Reading a minibinder's interface with RsbW

The surface this binder covers on the serine-protein kinase RsbW is mostly helical, with loops along its edge, and mixes acidic side chains with leucines and aromatic rings. The binder, 82 residues long, meets it with its first and third helices. All structures and outcomes here are computer predictions, and none has been tested at the bench.

Target sequence: MKDRFALEIEGKLENLSLIGDFIGDSMRSFGLDNHKIFEVQLAVDEACTNIIEYGYANEVGMIDIACQRKGDEIVVVIKDRGKPFDPTSVQPPDLNASLEERKAGGLGIYFMKTLMDEVKYEFKEGKNVLTMVVRVSLK

Starting binder: QRRLVKIRRYRSLIYKLFEFVEELADEIDDDDDESSEILREARRLIKRLEKIPDREENYEEIAEIRFPLFEAFQKLKAKLAR

Structure prediction before any mutation:
Amino acid sequence: MKDRFALEIEGKLENLSLIGDFIGDSMRSFGLDNHKIFEVQLAVDEACTNIIEYGYANEVGMIDIACQRKGDEIVVVIKDRGKPFDPTSVQPPDLNASLEERKAGGLGIYFMKTLMDEVKYEFKEGKNVLTMVVRVSLK
Amino acid sequence: QRRLVKIRRYRSLIYKLFEFVEELADEIDDDDDESSEILREARRLIKRLEKIPDREENYEEIAEIRFPLFEAFQKLKAKLAR
């Protein structure tokens, strides 16, 4: 059984659907059910949107995504060369807050923090490295 | 331009969320008042979404629908896990 998948893709909003398909296929291969797959897709979509809009702003850069199953854990690593942005240092949005306070930037951490069991961030050697972990129940 | 691409992406995500809300509500007993109300509110959100045109000025109004719909999805998931 293949236990690692990787994608290198240009960080464009138009490519978010392809990234979603890649995550869907990878998580399905790891044996996740459709609801859990969608949760991972939401978190990754959020992370990649942040990279595209804040990390690269109006420039185009590459996003590298790797998914690996390690026993009871699935690990998703997302790398980019955009401006440093640590999503773990941002507070989740208050859903009762005004639209201004819930702008895309302020909303860009909700799914990651809500759905992933761990979120880690490093900036090293000119790259943002975001690691998200999902713990799975074995059947 | 960029907002229009995001609007279309958000609609796709919202409709996927709604599909899951409907699936989960269908798996829960019909006499569960809380799950019935959650589904009704989710349907109201979709009807509201369908009235909003694809224009850049509507970006935030469309994007906001994700959150209560995601909350509905999580509530129904939690009820089934019990």
């Amino acid at each position: 059984m293949k236990d690692r998948f990787a994608l290198e893709i240009e960080g464009k909003l138009e490519n978010l659907s392809l990234i979603g398909d890649f995550i869907g296929d990878s998580m399905r291969s790891f044996g996740l059910d459709n609801h859990k797959i969608f949760e991972v897709q939401l978190a990754v979509d959020e992370a990649c949107t942040n990279i595209i809009e804040y990390g690269y702003a109006n420039e185009v850069g590459m996003i590298d995504i790797a998914c690996q199953r390690k026993g009871d854990e699935i690990v998703v690593v997302i790398k980019d060369r955009g401006k440093p942005f640590d999503p773990t240092s941002v507070q989740p949005p208050d859903l009762n807050a005004s639209l201004e306070e819930r702008k895309a930037g302020g909303l860009g951490i909700y799914f990651m923090k809500t759905l992933m069991d761990e979120v880690k961030y490093e900036f090293k050697e000119g790259k943002n490295v975001l690691t998200m972990v999902v713990r799975v129940s074995l059947k | 331009q960029r907002r229009l691409v995001k609007i279309r992406r958000y609609r796709s995500l919202i409709y996927k969320l709604f599909e899951f809300v409907e699936e989960l509500a269908d798996e829960i007993d019909d006499d569960d008042d809380e799950s019935s109300e959650i589904l009704r509110e989710a349907r109201r959100l979709i009807k509201r979404l369908e009235k909003i045109p694809d224009r850049e000025e509507n970006y935030e109004e469309i994007a906001e629908i994700r959150f209560p719909l995601f909350e509905a999805f999580q509530k129904l998931k939690a009820k089934l896990a019990r």

Swaps always refer to the binder, and each design is compared with the running best, initially the starting binder.

Does the K6E+E23S design show enhanced affinity over the running best? No, predicted affinity is greatly diminished. K6, in the first helix, lies against the target's L13 and forms a salt bridge with its E53, while E23 only grazes the target's H35. The new design cannot be placed reliably, but setting a glutamate beside an acid is the likelier problem.

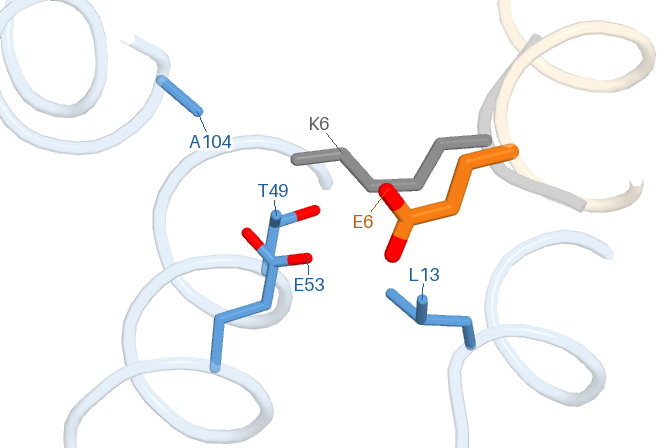
K6E, laid onto the earlier design's pose, near the target's L13 and E53, with the old side chain gray, the new one orange and target residues blue. These views use one predicted model apiece and draw its polar contacts as dashes; a bond that most other predictions lack is treated as absent in the text.

Does Q74R+K77R bring about stronger binding? No, modelled binding weakens sharply. In the third helix, Q74 brushes the target's T114 and L115, and K77 pairs with its E39. Arginine would preserve the charge at 77, but no dependable pose emerges, so the contacts leave this loss unexplained.

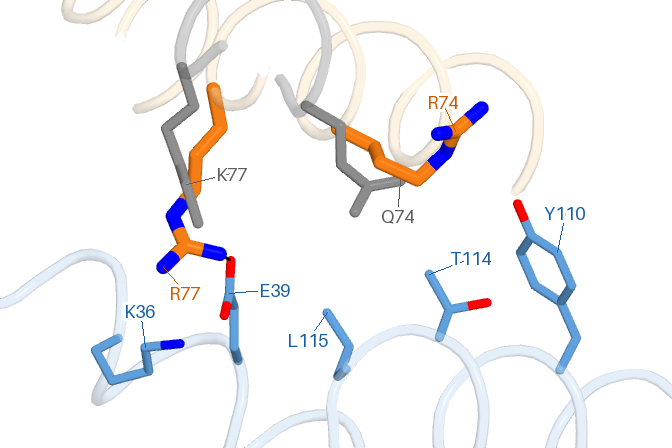
Q74R and K77R with the target's K36, E39, Y110, T114 and L115.

What is K6L+L17F+Y59R+F70V likely to do to binding? Likely nothing, by the prediction. The binder's F70 nestles among the target's L42, Y110, F111, T114 and L115, whereas valine reaches only F111. L6 gives up the salt bridge, and R59 hardly engages. Gains may offset this: F17 touches the target's L42 as well as F38, the binder's R2 pairs with the target's E53, and R66 and F67 lean on the target's F111. The starting binder stays.

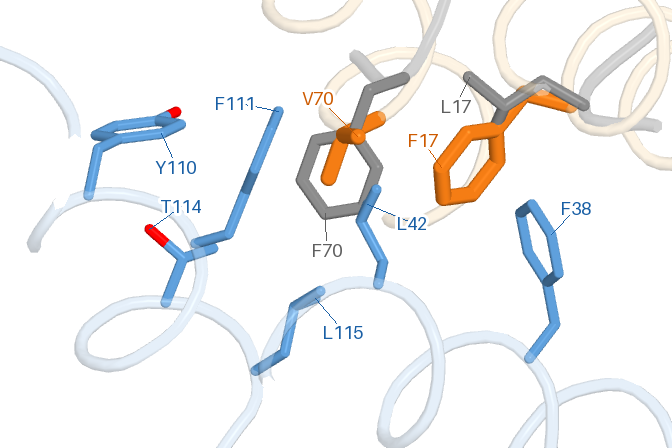
F70V and L17F with the target's F38, L42, Y110, F111, T114 and L115.

Could R66G+F70V give the binder a tighter hold on the target? No, the computed hold is far looser, with no trustworthy pose. R66 only skims the target's F111 in the starting binder, but it moved in against that ring when F70 shrank in the previous design. Glycine offers no such backup and tends to destabilize helices.

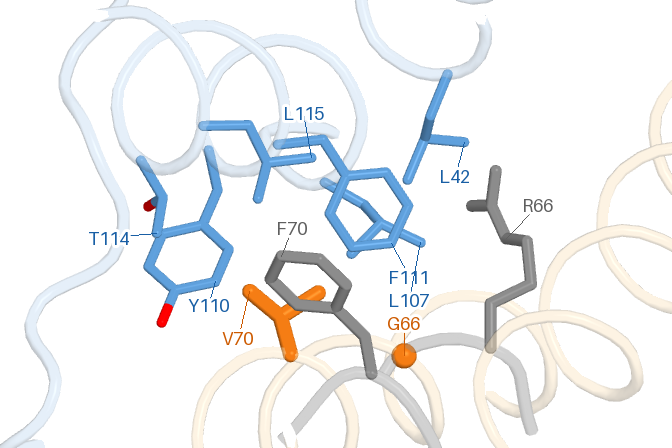
F70V and R66G with the target's L42, L107, Y110 and F111.

Does L17M+F20N show enhanced affinity? Yes, predicted affinity is enhanced. M17 keeps leucine's contact with the target's F38. N20 loses the old ring's contact with the target's N34, but stays against H35 and F38 and adds a hydrogen bond to H35, which may suit this partly polar spot. Elsewhere, the binder's R66 gains a salt bridge to the target's E46, while E64 loses one to the target's R102. Both swaps join the running best.

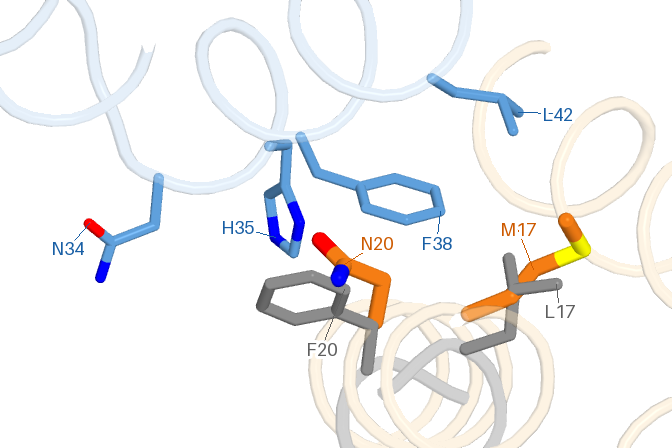
F20N and L17M with the target's N34, H35, F38 and L42.

Does R2L+F67Y bring about stronger binding? No, binding is predicted to weaken greatly. Leucine at 2 still touches the target's L13 but cannot make arginine's hydrogen bond to the backbone of its A57. F67 rests on the target's L95, L107 and Y110, whereas tyrosine keeps only L107 and picks up F111. Its hydroxyl may fit this greasy patch poorly, though either swap could be responsible.

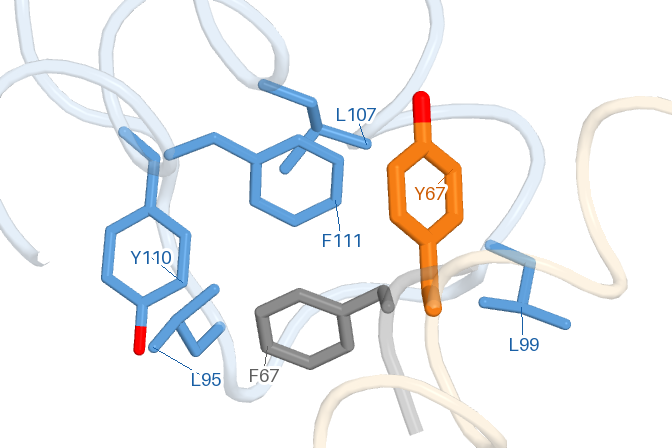
F67Y with the target's L95, L99, L107, Y110 and F111.

What is E27D+Q74H likely to do to binding? Likely diminish it a great deal, the prediction says. The shorter D27 loses a faint contact with the target's H35, and H74 grazes only T114 where glutamine also reached L115. The binder's L13 leaves the target's D45, and K77 nears the target's similarly charged K36. These small shifts hardly explain so large a drop.

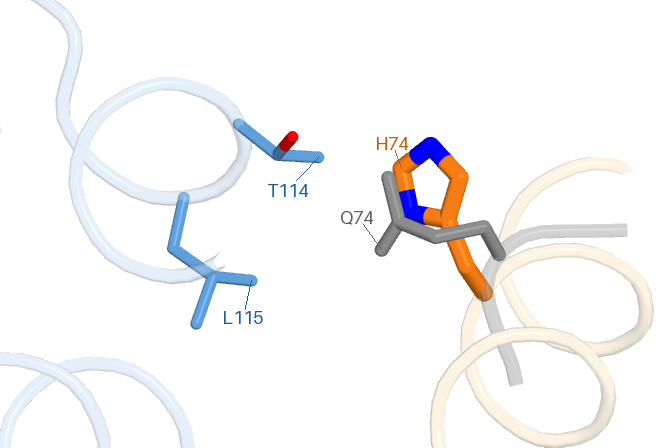
Q74H with the target's T114 and L115.

Could R9H+L13M give the binder a tighter hold? Yes, the modelled hold is tighter. Histidine at 9 lies against the target's L16 and D45 as arginine did, with a hydrogen bond to D45 replacing the salt bridge. M13 stays on the target's D45 and also reaches its L42, as M17 now does. Flexible methionines may fill this hydrophobic stretch better, though the two swaps cannot be separated. Both are carried forward.

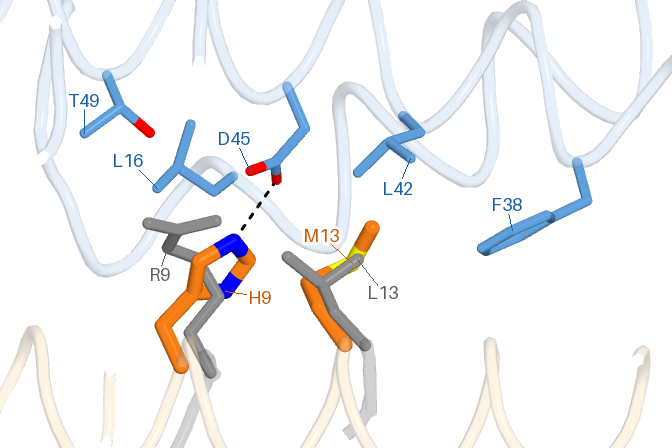
R9H and L13M with the target's L16, F38, L42, D45 and T49.

Does K6E+E27P+E60Q+K77A show enhanced affinity? No, computed affinity is greatly diminished. E6 faces the target's E53 with a like charge, P27 drops a hydrogen bond to its H35, and A77 abandons the salt bridge to its E39. The binder's R66 also lets go of the target's E46 and F111. Q60's new contact with the target's L99 seems little recompense, and proline may distort the first helix too.

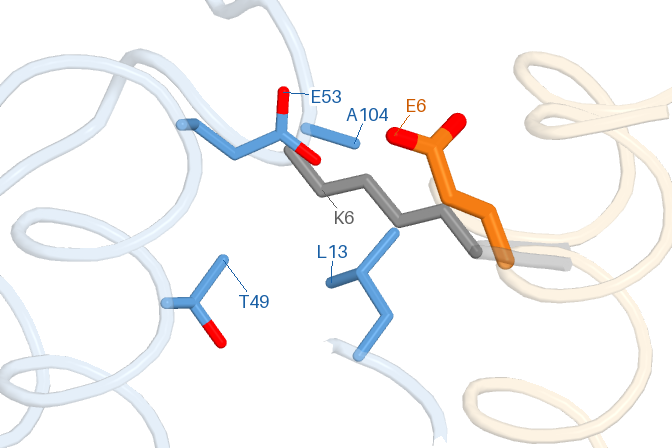
K6E with the target's L13, T49, E53 and A104.

Does E27D+F70L bring about stronger binding? No, predicted binding weakens. Leucine at 70 keeps the target's Y110, F111 and L115 but misses L42 and T114, suggesting that it underfills the pocket. D27 falls short of the hydrogen bond to the target's H35, and R66 loses its salt bridge to the target's E46.

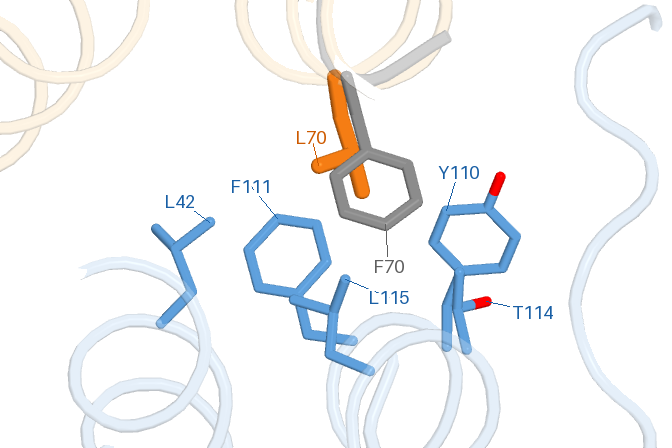
F70L with the target's L42, Y110, F111, T114 and L115.

What is K16L+R66Y+F67I+F70Q likely to do to binding? Likely diminish it severely, and the prediction settles on no reliable pose. The binder's K16 had touched the target's F38 and hydrogen-bonded to its Q41. The other swaps replace the charge paired with the target's E46 and both rings beside its Y110. Disrupting that whole third-helix cluster probably matters most.

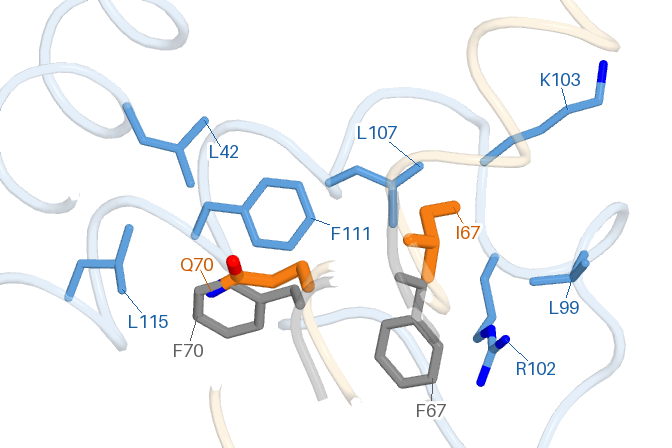
F67I and F70Q with the target's L42, L99, L107, F111 and L115.

Could R2F+F73H give the binder a tighter hold? No, the predicted hold stays similar. F2 trades arginine's hydrogen bonds to the backbone of the target's I52 and A57, and its salt bridge to E53, for packing against the target's L13 and E53. H73 leaves the target's F38 but hydrogen-bonds to its E39. The exchanges may balance, and neither is kept.

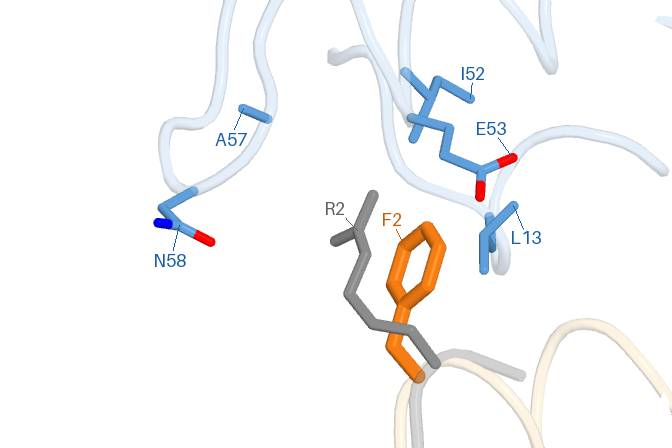
R2F with the target's L13, I52, E53, A57 and N58.

Does V5L+Q74R show enhanced affinity? No, modelled affinity is comparable, so the running best stands. L5 covers the target's L13 and E14 just as valine did. R74 goes beyond glutamine's light touch, resting on the target's T114 and hydrogen-bonding to its Y110, with no evident payoff. This tolerance casts suspicion on K77R in the earlier Q74R+K77R design, although the background has changed.

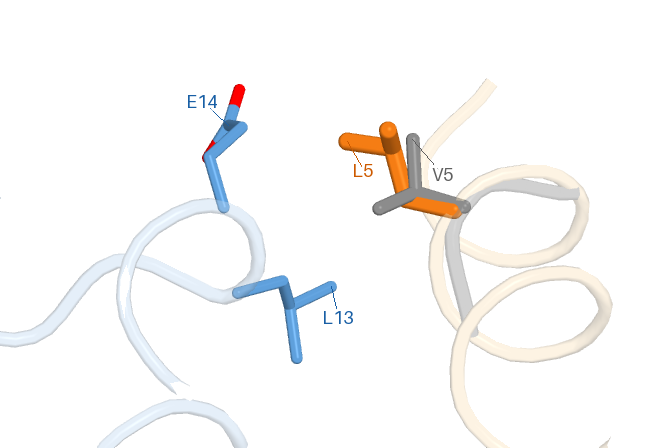
V5L with the target's L13 and E14.

Does E27S+F70Q bring about stronger binding? No, computed binding weakens greatly. Of the pocket that F70 filled, glutamine touches only the target's F111, and the binder's R66 slips off that ring. S27 loses the hydrogen bond to the target's H35. A polar amide probably makes a poor plug for so hydrophobic a site.

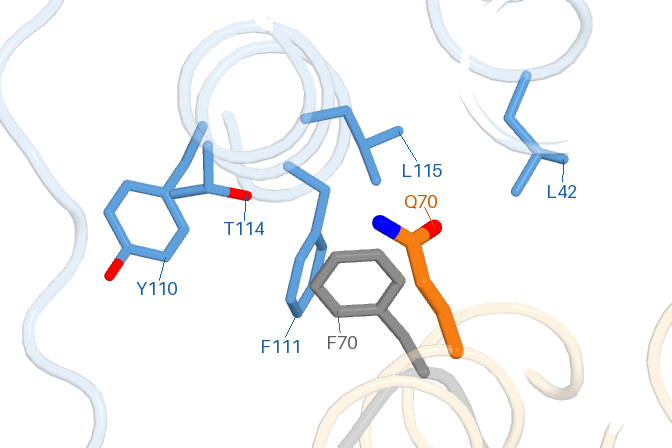
F70Q with the target's L42, Y110, F111, T114 and L115.

What is K16Q+F70H likely to do to binding? Likely diminish it steeply, according to the prediction. Q16 stays on the target's F38 but loses the hydrogen bond to its Q41. H70 keeps the target's Y110, F111 and L115 while missing L42 and T114, and R66 parts from the target's E46. Leucine reached the same residues in a design that suffered less, hinting that polarity costs something here.

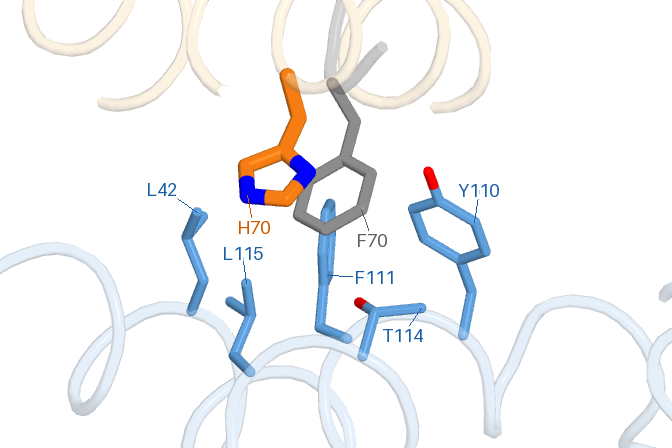
F70H with the target's L42, Y110, F111, T114 and L115.

Could N20Y+R66G+F70V+E71K give the binder a tighter hold? No, the predicted hold is far looser, and the binder cannot be positioned with confidence. The swaps replace N20, which hydrogen-bonds to the target's H35, and E71, which has no lasting partner. They also repeat R66G+F70V, which fared badly by itself and probably suffices to explain the drop.

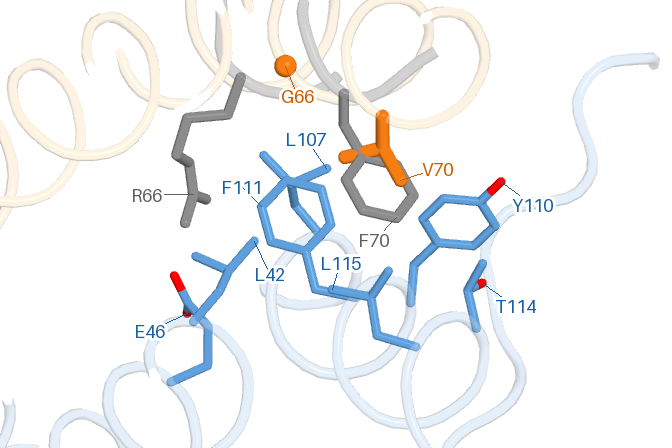
F70V and R66G with the target's L42, E46, L107, Y110 and F111.

Does Y10V+R66L show enhanced affinity? No, predicted affinity is greatly diminished. L66 still touches the target's F111 but cannot pair with its E46, which points to a role for the charge. Position 10 makes no consistent contact with either side chain, yet M17 loses the target's L42, so removing the tyrosine may also unsettle the binder.

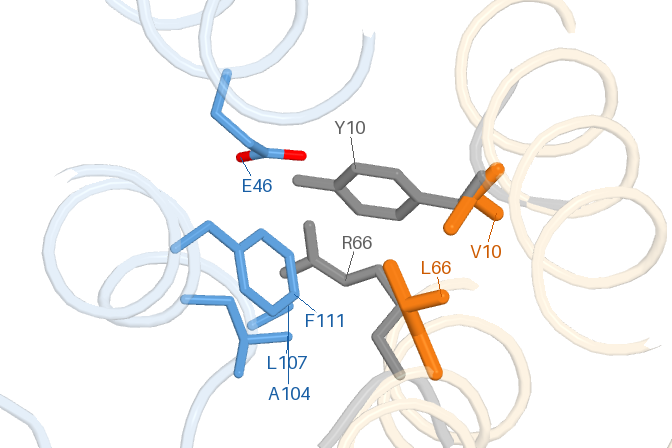
R66L and Y10V with the target's E46, A104, L107 and F111.

Does K6L+K16L+E64Q+F73Y bring about stronger binding? Yes, stronger binding is predicted. The binder's L6 stays against the target's L13 and E53, and the binder's L16 against the target's F38, though a salt bridge to E53 and a hydrogen bond to Q41 disappear. Q64 hydrogen-bonds to the backbone of the target's R102, where glutamate merely brushed L99. Y73 keeps the target's F38 and E39 and adds a hydrogen bond to E39. Greasier packing and new hydrogen bonds may share the credit, and the whole set is carried forward.

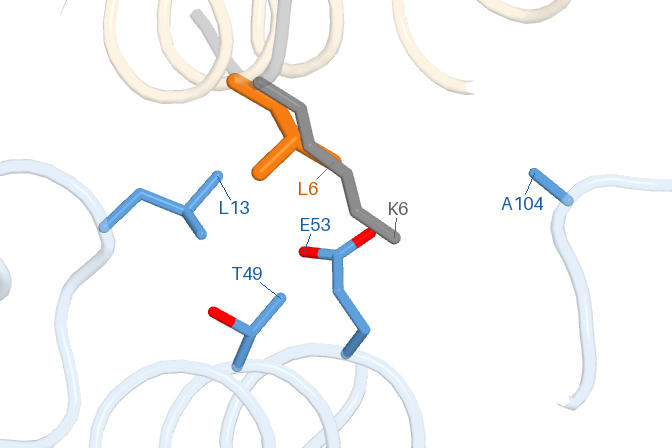
K6L with the target's L13, T49, E53 and A104.

What is R2K+E60G+R66K+F67L likely to do to binding? Likely nothing, as computed, and the running best stays. K66 preserves both the salt bridge to the target's E46 and the contact with its F111. L67 retains the target's L95, L107 and Y110, losing R102. K2 keeps the target's L13 and A57 but not I52 or E53, and G60 gives up the target's A104. Conserving charge at 66 and hydrophobicity at 67 appears to be enough.

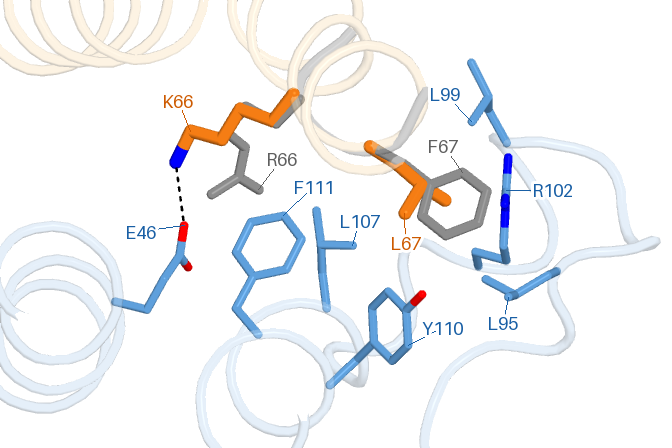
F67L and R66K with the target's E46, L95, L107, Y110 and F111.

The best design overall combines L17M+F20N, R9H+L13M and K6L+K16L+E64Q+F73Y. It is predicted to bind far better than the starting binder, with a confidently modelled interface.

Final binder: QRRLVLIRHYRSMIYLMFENVEELADEIDDDDDESSEILREARRLIKRLEKIPDREENYEEIAQIRFPLFEAYQKLKAKLAR

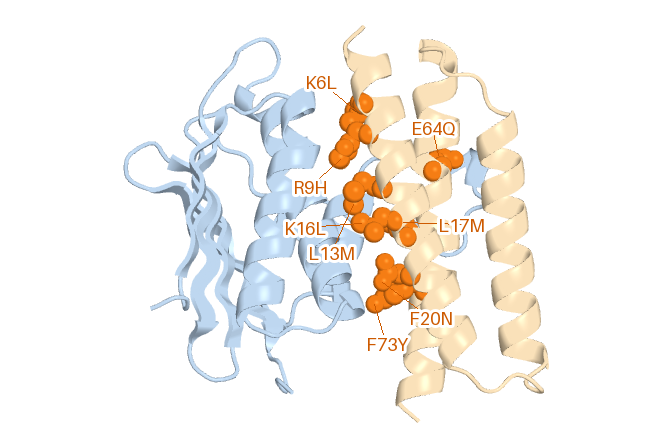
The whole final complex, with the target pale blue, the binder pale orange and side chains that differ from the start as orange spheres.

So what does RsbW want from a binder? On the third helix, the predictions favor phenylalanine at 70, filling the pocket formed by the target's L42, Y110, F111, T114 and L115. Beside it they favor arginine or lysine at 66 for the target's E46 and F111, and phenylalanine or leucine at 67 for its L95, L107 and Y110. Y73 and K77 engage the target's E39, and Q64 reaches its loop backbone.

On the first helix, they favor hydrophobic side chains at 6, 13, 16 and 17, along the target's L13, L42 and F38. These are interspersed with hydrogen-bonding partners: H9 for the target's D45, and N20 and E27 for its H35. Positions 2 and 5 appear more forgiving.

The predictions argue against an acid at 6, a polar side chain at 70 and an uncharged one at 66. Shrinking 70 was tolerated only when other contacts grew around it, and every design that replaced E27 or K77 lost ground. Since swaps always came in groups, each of these preferences is an inference.